Researcher: A tryptophan on a strand stands out in this largely helical site. What protein is it part of?

Modeller: An N-acetyltransferase from Marinicauda, or possibly one domain of it. The structures and binding effects here may be plausible, but all are computed, not measured.

Researcher: The target sequence is: MADETILTPQALTGPSTHLREVRLEDAAFLSKEAGHCDVARMCGSIPTPFHALSAEGYILCMRARARVRGDRLKVILDGDAAPAGIIGLHPRSDGAWELGYWLARSHWRQGHATRAAQLMLEEARTMGVSRLVANYLEDNPASGRVLEKLGFTPTGERNLAWSMGRLGKAWNRRLVLTL

The starting design, a 68-residue minibinder, is: MEVYKAILDEDDEDLKRLIEIAEEFKKMPDIPYFFEVEKLSKDSYKITEYSRNGDKVEIIIKIRIRRK

Co-folded model of the target and the binder:
């Protein structure tokens, strides 16, 4: 009988986290991992199922947004350079920027979200970004804890927003960070 | 809603692929996430993203085709 502690995902992913630019070949990763119902339920904009053609189109639309609005979308990599998730930085009409991310289930609770967000905040600083917004679904408090560790503070606002991954509305809480 | 402008080369591979995918979405009426690409003129396109529930986020990319 194999010792499961030797085969834990933490040992495979290591403590390091890196970011790279999104590529079209990441569409398969997005379709498979973001489209899983457990992941999609925790994200407002990811459908389940997430068809491969939709995932490719999503990447292309994000690259188009980058060209015209300055959006950033990065792949989160673990210590073995395996895809762990996606993190993004998106301009808002009020001049603030929105931070959002998701992780593949196999990479949850290993510190990747916190480390990826730290890296993206450094990029935000080099871009001259001064005000950030993030939201998390109320039944995903782990995301809220990550954001608070990064210095985000709750605004007290709640909003009921459409969640594509749930095909229904879900309560969100808003946080802000000044750099 | 905001209108954004970019200048792209006539052989931009992302634009070509976006147009191809948008045509395929027309054959998939139940797909939850899709987008449309509309040719506005000889030299410009509009990309509109949709969710199935009718929420949309329009990105208007007016693409001027660089002639040489």
């Amino acid at each position: 009988m194999a010792d499961e502690t030797i085969l834990t995902p933490q040992a495979l992913t290591g403590p390091s986290t890196h970011l790279r630019e999104v590529r079209l070949e990441d569409a398969a990763f997005l379709s498979k991992e973001a489209g899983h119902c457990d992941v999609a339920r925790m994200c407002g904009s990811i459908p389940t199922p997430f068809h491969a053609l939709s995932a490719e189109g999503y990447i292309l639309c994000m690259r188009a947004r980058a060209r015209v609005r300055g959006d950033r979308l990065k792949v989160i990599l673990d210590g073995d350079a395996a895809p762990a998730g996606i993190i993004g930085l998106h301009p808002r009409s009020d001049g603030a920027w929105e931070l959002g991310y998701w992780l593949a289930r196999s990479h949850w609770r290993q510190g990747h979200a916190t480390r990826a967000a730290q890296l993206m905040l450094e990029e935000a600083r080099t871009m001259g970004v001064s005000r950030l917004v993030a939201n998390y679904l109320e039944d995903n408090p782990a995301s809220g804890r990550v954001l608070e560790k990064l210095g985000f503070t709750p605004t007290g606002e709640r909003n009921l927003a459409w969640s594509m991954g749930r095909l229904g509305k879900a309560w969100n809480r808003r946080l802000v960070l000044t750099l | 809603m905001e209108v954004y402008k970019a200048i792209l080369d006539e052989d931009d591979e992302d634009l070509k692929r976006l147009i191809e995918i948008a045509e395929e979405f027309k054959k998939m009426p139940d797909i939850p996430y899709f987008f449309e690409v509309e040719k506005l003129s000889k030299d410009s396109y509009k990309i509109t993203e949709y969710s199935r529930n009718g929420d949309k986020v329009e990105i208007i990319i007016k693409i001027r085709i660089r002639r040489k």

With that as the baseline, what does Y4L do?

Modeller: Predicted affinity holds steady. On the binder's first strand, leucine keeps tyrosine's contacts with the target's V68 and R69 and adds R65, while binder E2 pairs with R69. The ring seems dispensable, but the baseline stays.

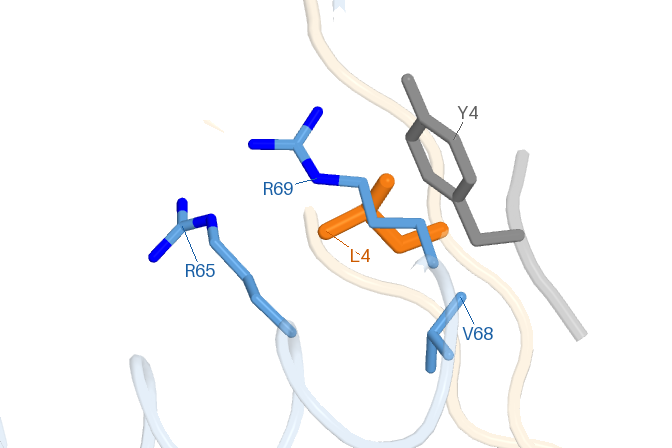
Y4L near R65, V68 and R69, with the old side chain gray, the new one orange and target residues blue. Here and below, any dashes link polar atoms that lie close in one sampled model; some don't hold up in repeat predictions, and the text doesn't count them.

Researcher: What about D14E/I59F?

Modeller: The predicted effect is neutral. In the binder's first helix, D14 forms salt bridges with target R63 and R67; glutamate keeps only the R63 bridge and still rests against L60. On the fourth strand, phenylalanine adds target C61 and A64 to isoleucine's contact with R65. Gains and losses may cancel.

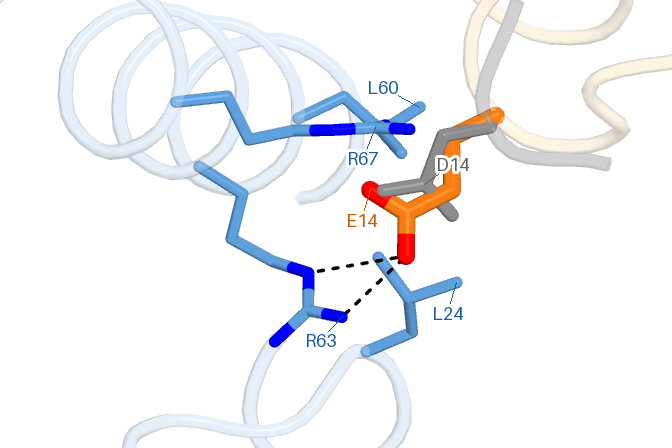
D14E with target L24, L60, R63 and R67.

Researcher: And F35T?

Modeller: That mutant is expected to be a weaker binder. F35, on the second strand, covers the target's G57 and C61, whereas threonine only grazes G57. Glycine leaves room on a helix surface, which a broad ring probably fills better. Binder E49 also loses its salt bridge to target R65.

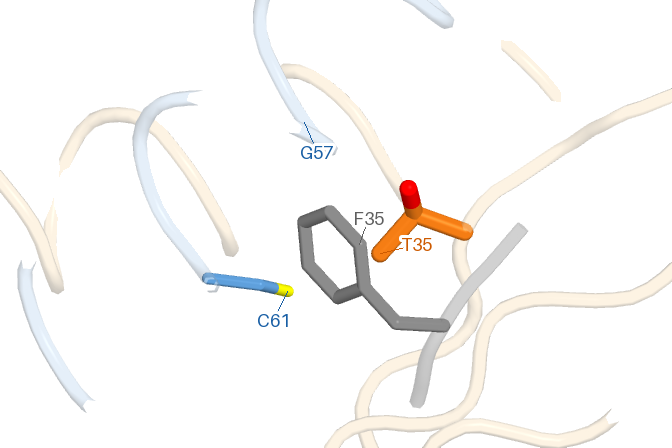
F35T with target G57 and C61.

Researcher: How does E2D/R17Y fare?

Modeller: Predicted affinity falls. E2 has no stable contact in the baseline, and aspartate just brushes target S93. On the binder's helix, tyrosine retains R17's contacts with target E56 and L60 and reaches L24, but a hydrogen bond replaces the salt bridge to E56. Losing that charge pair may be the cost, though the two edits cannot be separated.

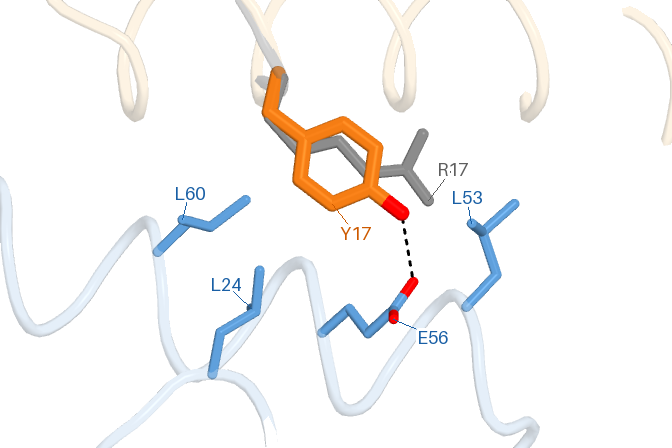
R17Y with target L24, L53, E56 and L60.

Researcher: What happens with F35M/I47E?

Modeller: It is predicted to bind far worse. Methionine touches target G57 but not C61, and the third strand's faint contact with C61 disappears when I47 becomes glutamate. The binder shifts, losing Y33's backbone hydrogen bond to target S54 and contacts with R67 and V68. Removing the ring and putting a charge near a nonpolar patch could both contribute.

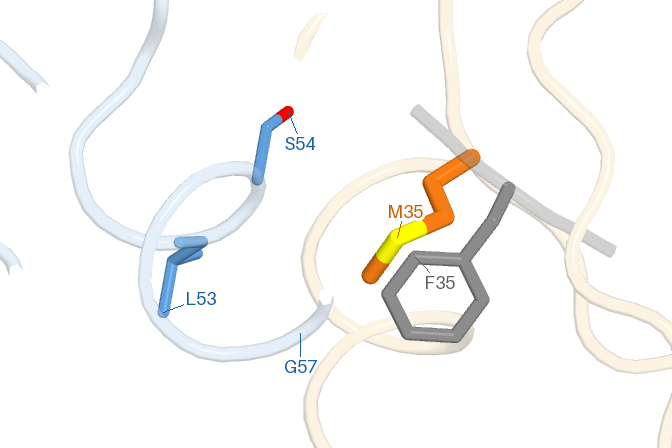
F35M with target L53, S54 and G57, the old binder overlaid on the new pose.

Researcher: What does D55F do?

Modeller: Predicted affinity is essentially unchanged. This binder loop position only skims the target's tryptophan, W162, with either side chain. Two aromatic rings can stack, but these make little contact.

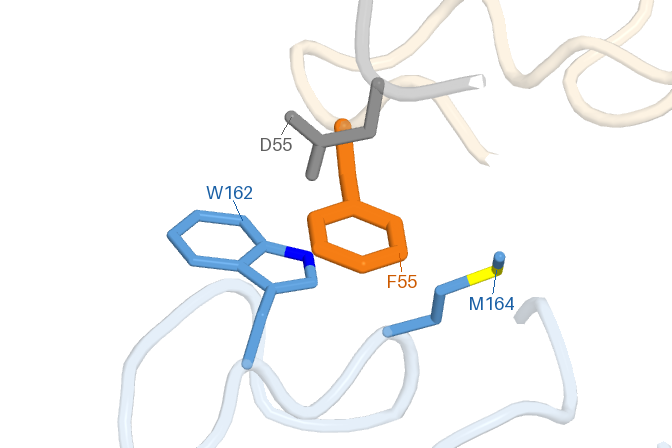
D55F with target W162 and M164, the old binder overlaid on the new pose.

Researcher: And F25M?

Modeller: It is predicted to bind about as well as the baseline. From the binder's helix, methionine lies against target L53 and S54 as phenylalanine does, although neighbouring E24 loses its hold on L53. A flexible nonpolar chain apparently serves equally well.

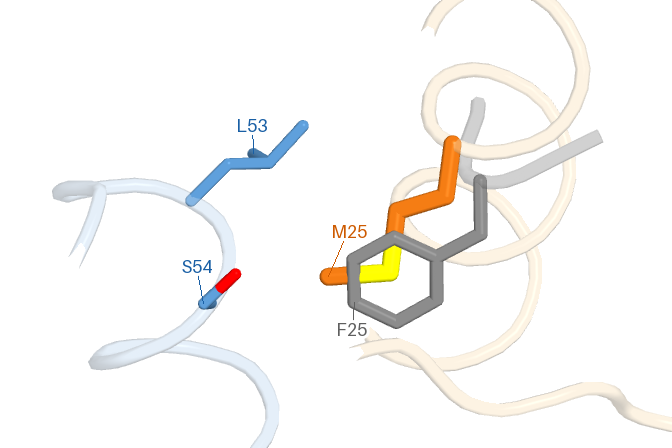
F25M with target L53 and S54.

Researcher: What about I61F?

Modeller: The predicted effect is negligible. On the fourth strand, isoleucine meets target A64 and V68, while phenylalanine meets only A64. The salt bridge from binder E2 to target R69 reappears, but the extra bulk brings no net gain.

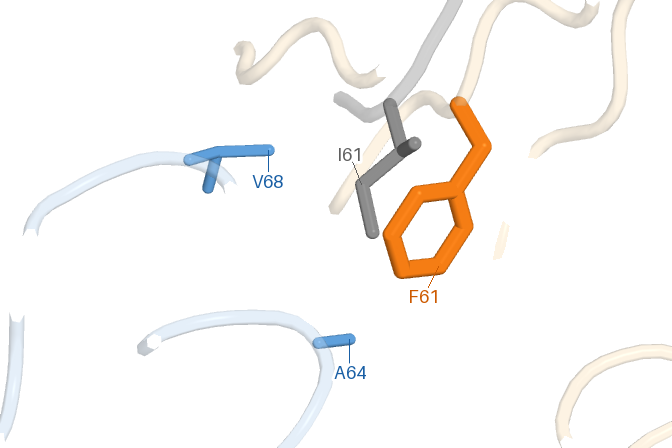
I61F with target A64 and V68.

Researcher: How does L18I compare?

Modeller: Predicted affinity stays level. Both isomers sit against target L60 from the binder's helix, and binder D55 settles against target W162. Either branching pattern seems to supply the nonpolar surface that suits L60.

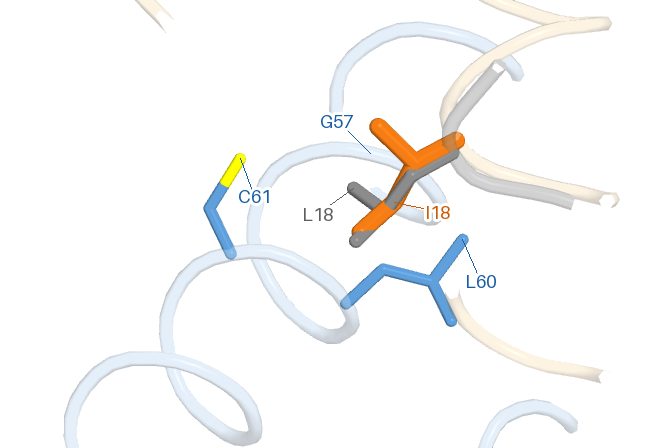
L18I with target G57, L60 and C61.

Researcher: And A6F/I21F?

Modeller: This is expected to be a much weaker binder. In the baseline, A6 on the first strand grazes target V68, and I21 on the helix nestles against L53 and E56. The mutant cannot be placed reliably, so there are no new contacts to interpret. The rings may crowd the interface or disturb the fold, but neither can be singled out.

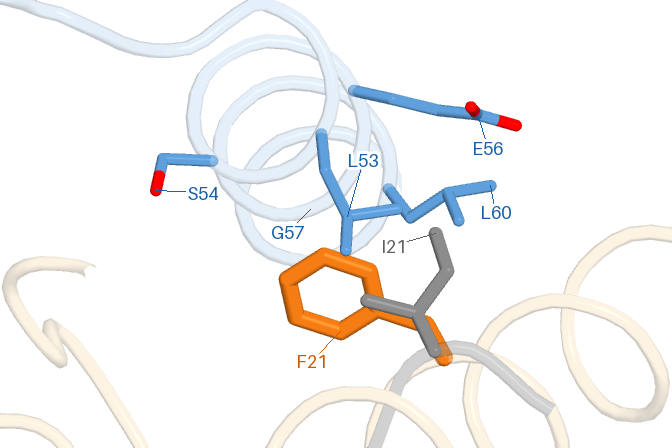
I21F with target L53, S54, E56, G57 and L60.

Researcher: What does E24A do?

Modeller: It makes no real difference to predicted affinity. The helix glutamate leans on target L53, which alanine hardly reaches, and binder E2 again pairs with target R69. The contact from position 24 looks peripheral.

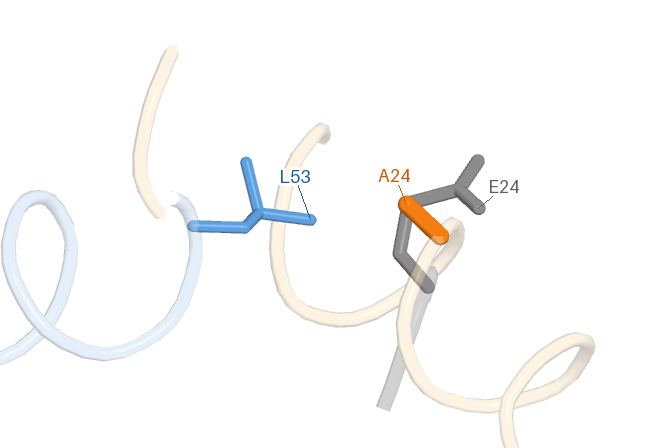
E24A with target L53.

Researcher: What about I59V?

Modeller: The mutant is expected to be an equally strong binder. Valine is one carbon smaller yet still touches target R65 from the fourth strand. Arginine has a nonpolar stem that a short branched side chain can plausibly cover.

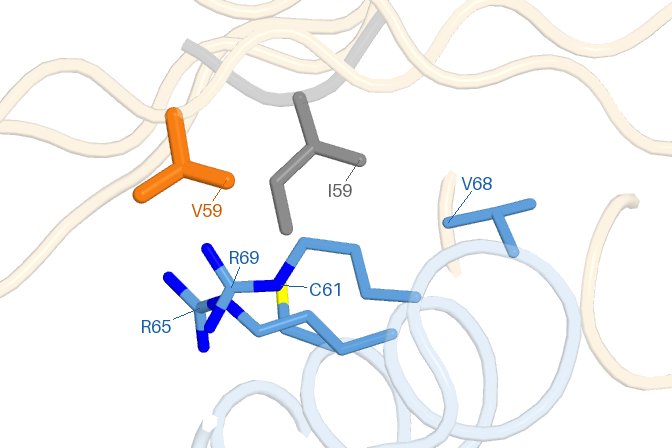
I59V with target C61, R65, V68 and R69.

Researcher: And R17Q?

Modeller: Predicted affinity decreases. Glutamine gives up the salt bridge to target E56 and only brushes L24, E56 and L60. Both mutants with an uncharged residue here lose ground, which suggests that arginine's charge matters, perhaps along with its reach.

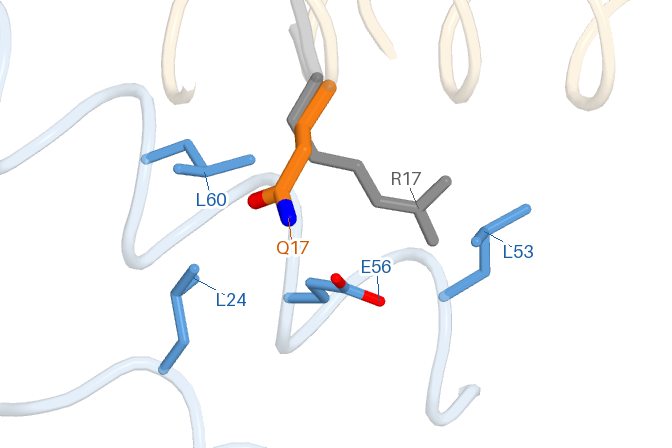
R17Q with target L24, L53, E56 and L60.

Researcher: How does L8Y fare?

Modeller: Predicted affinity rises, and this mutant becomes the baseline. On the first strand, tyrosine lies against target R67, as leucine did. An aromatic face can pair favorably with arginine's flat, charged group, though the contacts do not establish that. Binder E2 also bridges to target R69, but it does so in neutral mutants too.

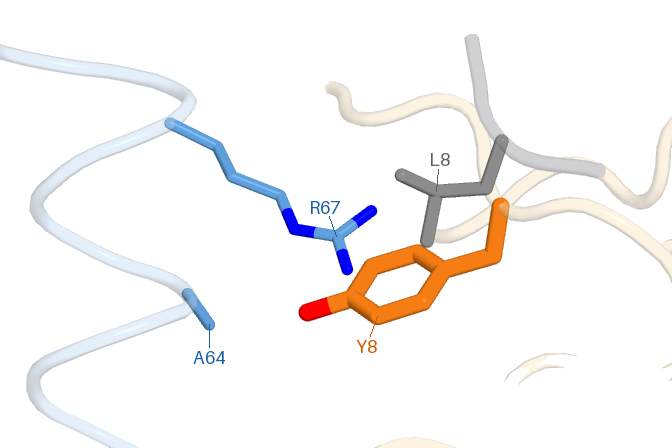
L8Y with target A64 and R67.

Researcher: On that baseline, what does F25Q/M28Y do?

Modeller: The predicted effect is positive, so both edits are kept. Yet both positions lose contact: glutamine leaves target S54 and just grazes L53, while the loop tyrosine drops methionine's contact with target H51. Elsewhere, binder I21 reaches target G57, and binder R52 meets target G44 and hydrogen-bonds to the backbone of W162. The gain may come from this resettling, and neither edit can take the credit alone.

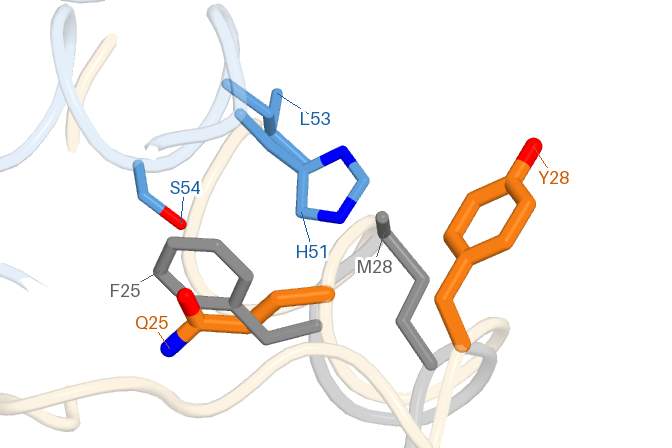
F25Q/M28Y with target H51, L53 and S54.

Researcher: Which design is best overall?

Modeller: The one carrying L8Y/F25Q/M28Y. It is predicted to bind far better than the start, with a confidently modelled interface.

Its sequence is: MEVYKAIYDEDDEDLKRLIEIAEEQKKYPDIPYFFEVEKLSKDSYKITEYSRNGDKVEIIIKIRIRRK

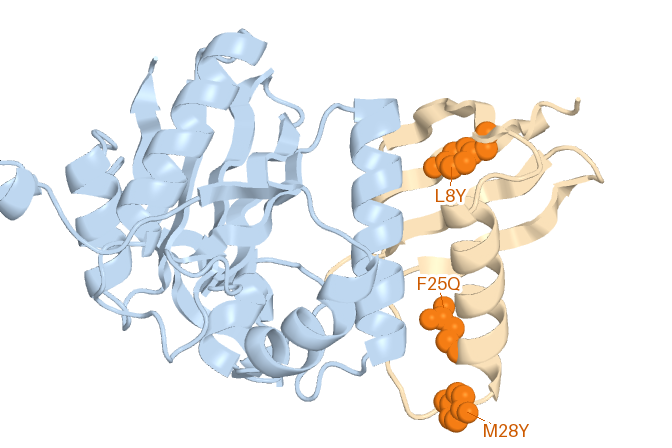
The final complex, with the target pale blue, the binder pale orange and the changed side chains as orange spheres.

Researcher: What does this target want from a binder?

Modeller: The predictions favor covering the target helix from L53 to R69 with nonpolar side chains and matching charges. The clearest preferences are an aromatic ring at binder position 35 over target G57 and C61, arginine at 17 opposite E56, and tyrosine at 8 against R67.

In the final model, binder F34 joins F35 over that patch, and aliphatic L18, I21, I59 and I61 line the helix. The binder's acidic E2, D12, D14 and E49 pair with target R69, R67, R63 and R65 respectively, while binder R52 reaches W162. Binder positions 4, 18, 24, 25, 55, 59 and 61 tolerate the substitutions tried.

The predictions argue against giving up the ring at 35 or the charge at 17. They also disfavor rings at both 6 and 21, and glutamate at 47 combined with methionine at 35.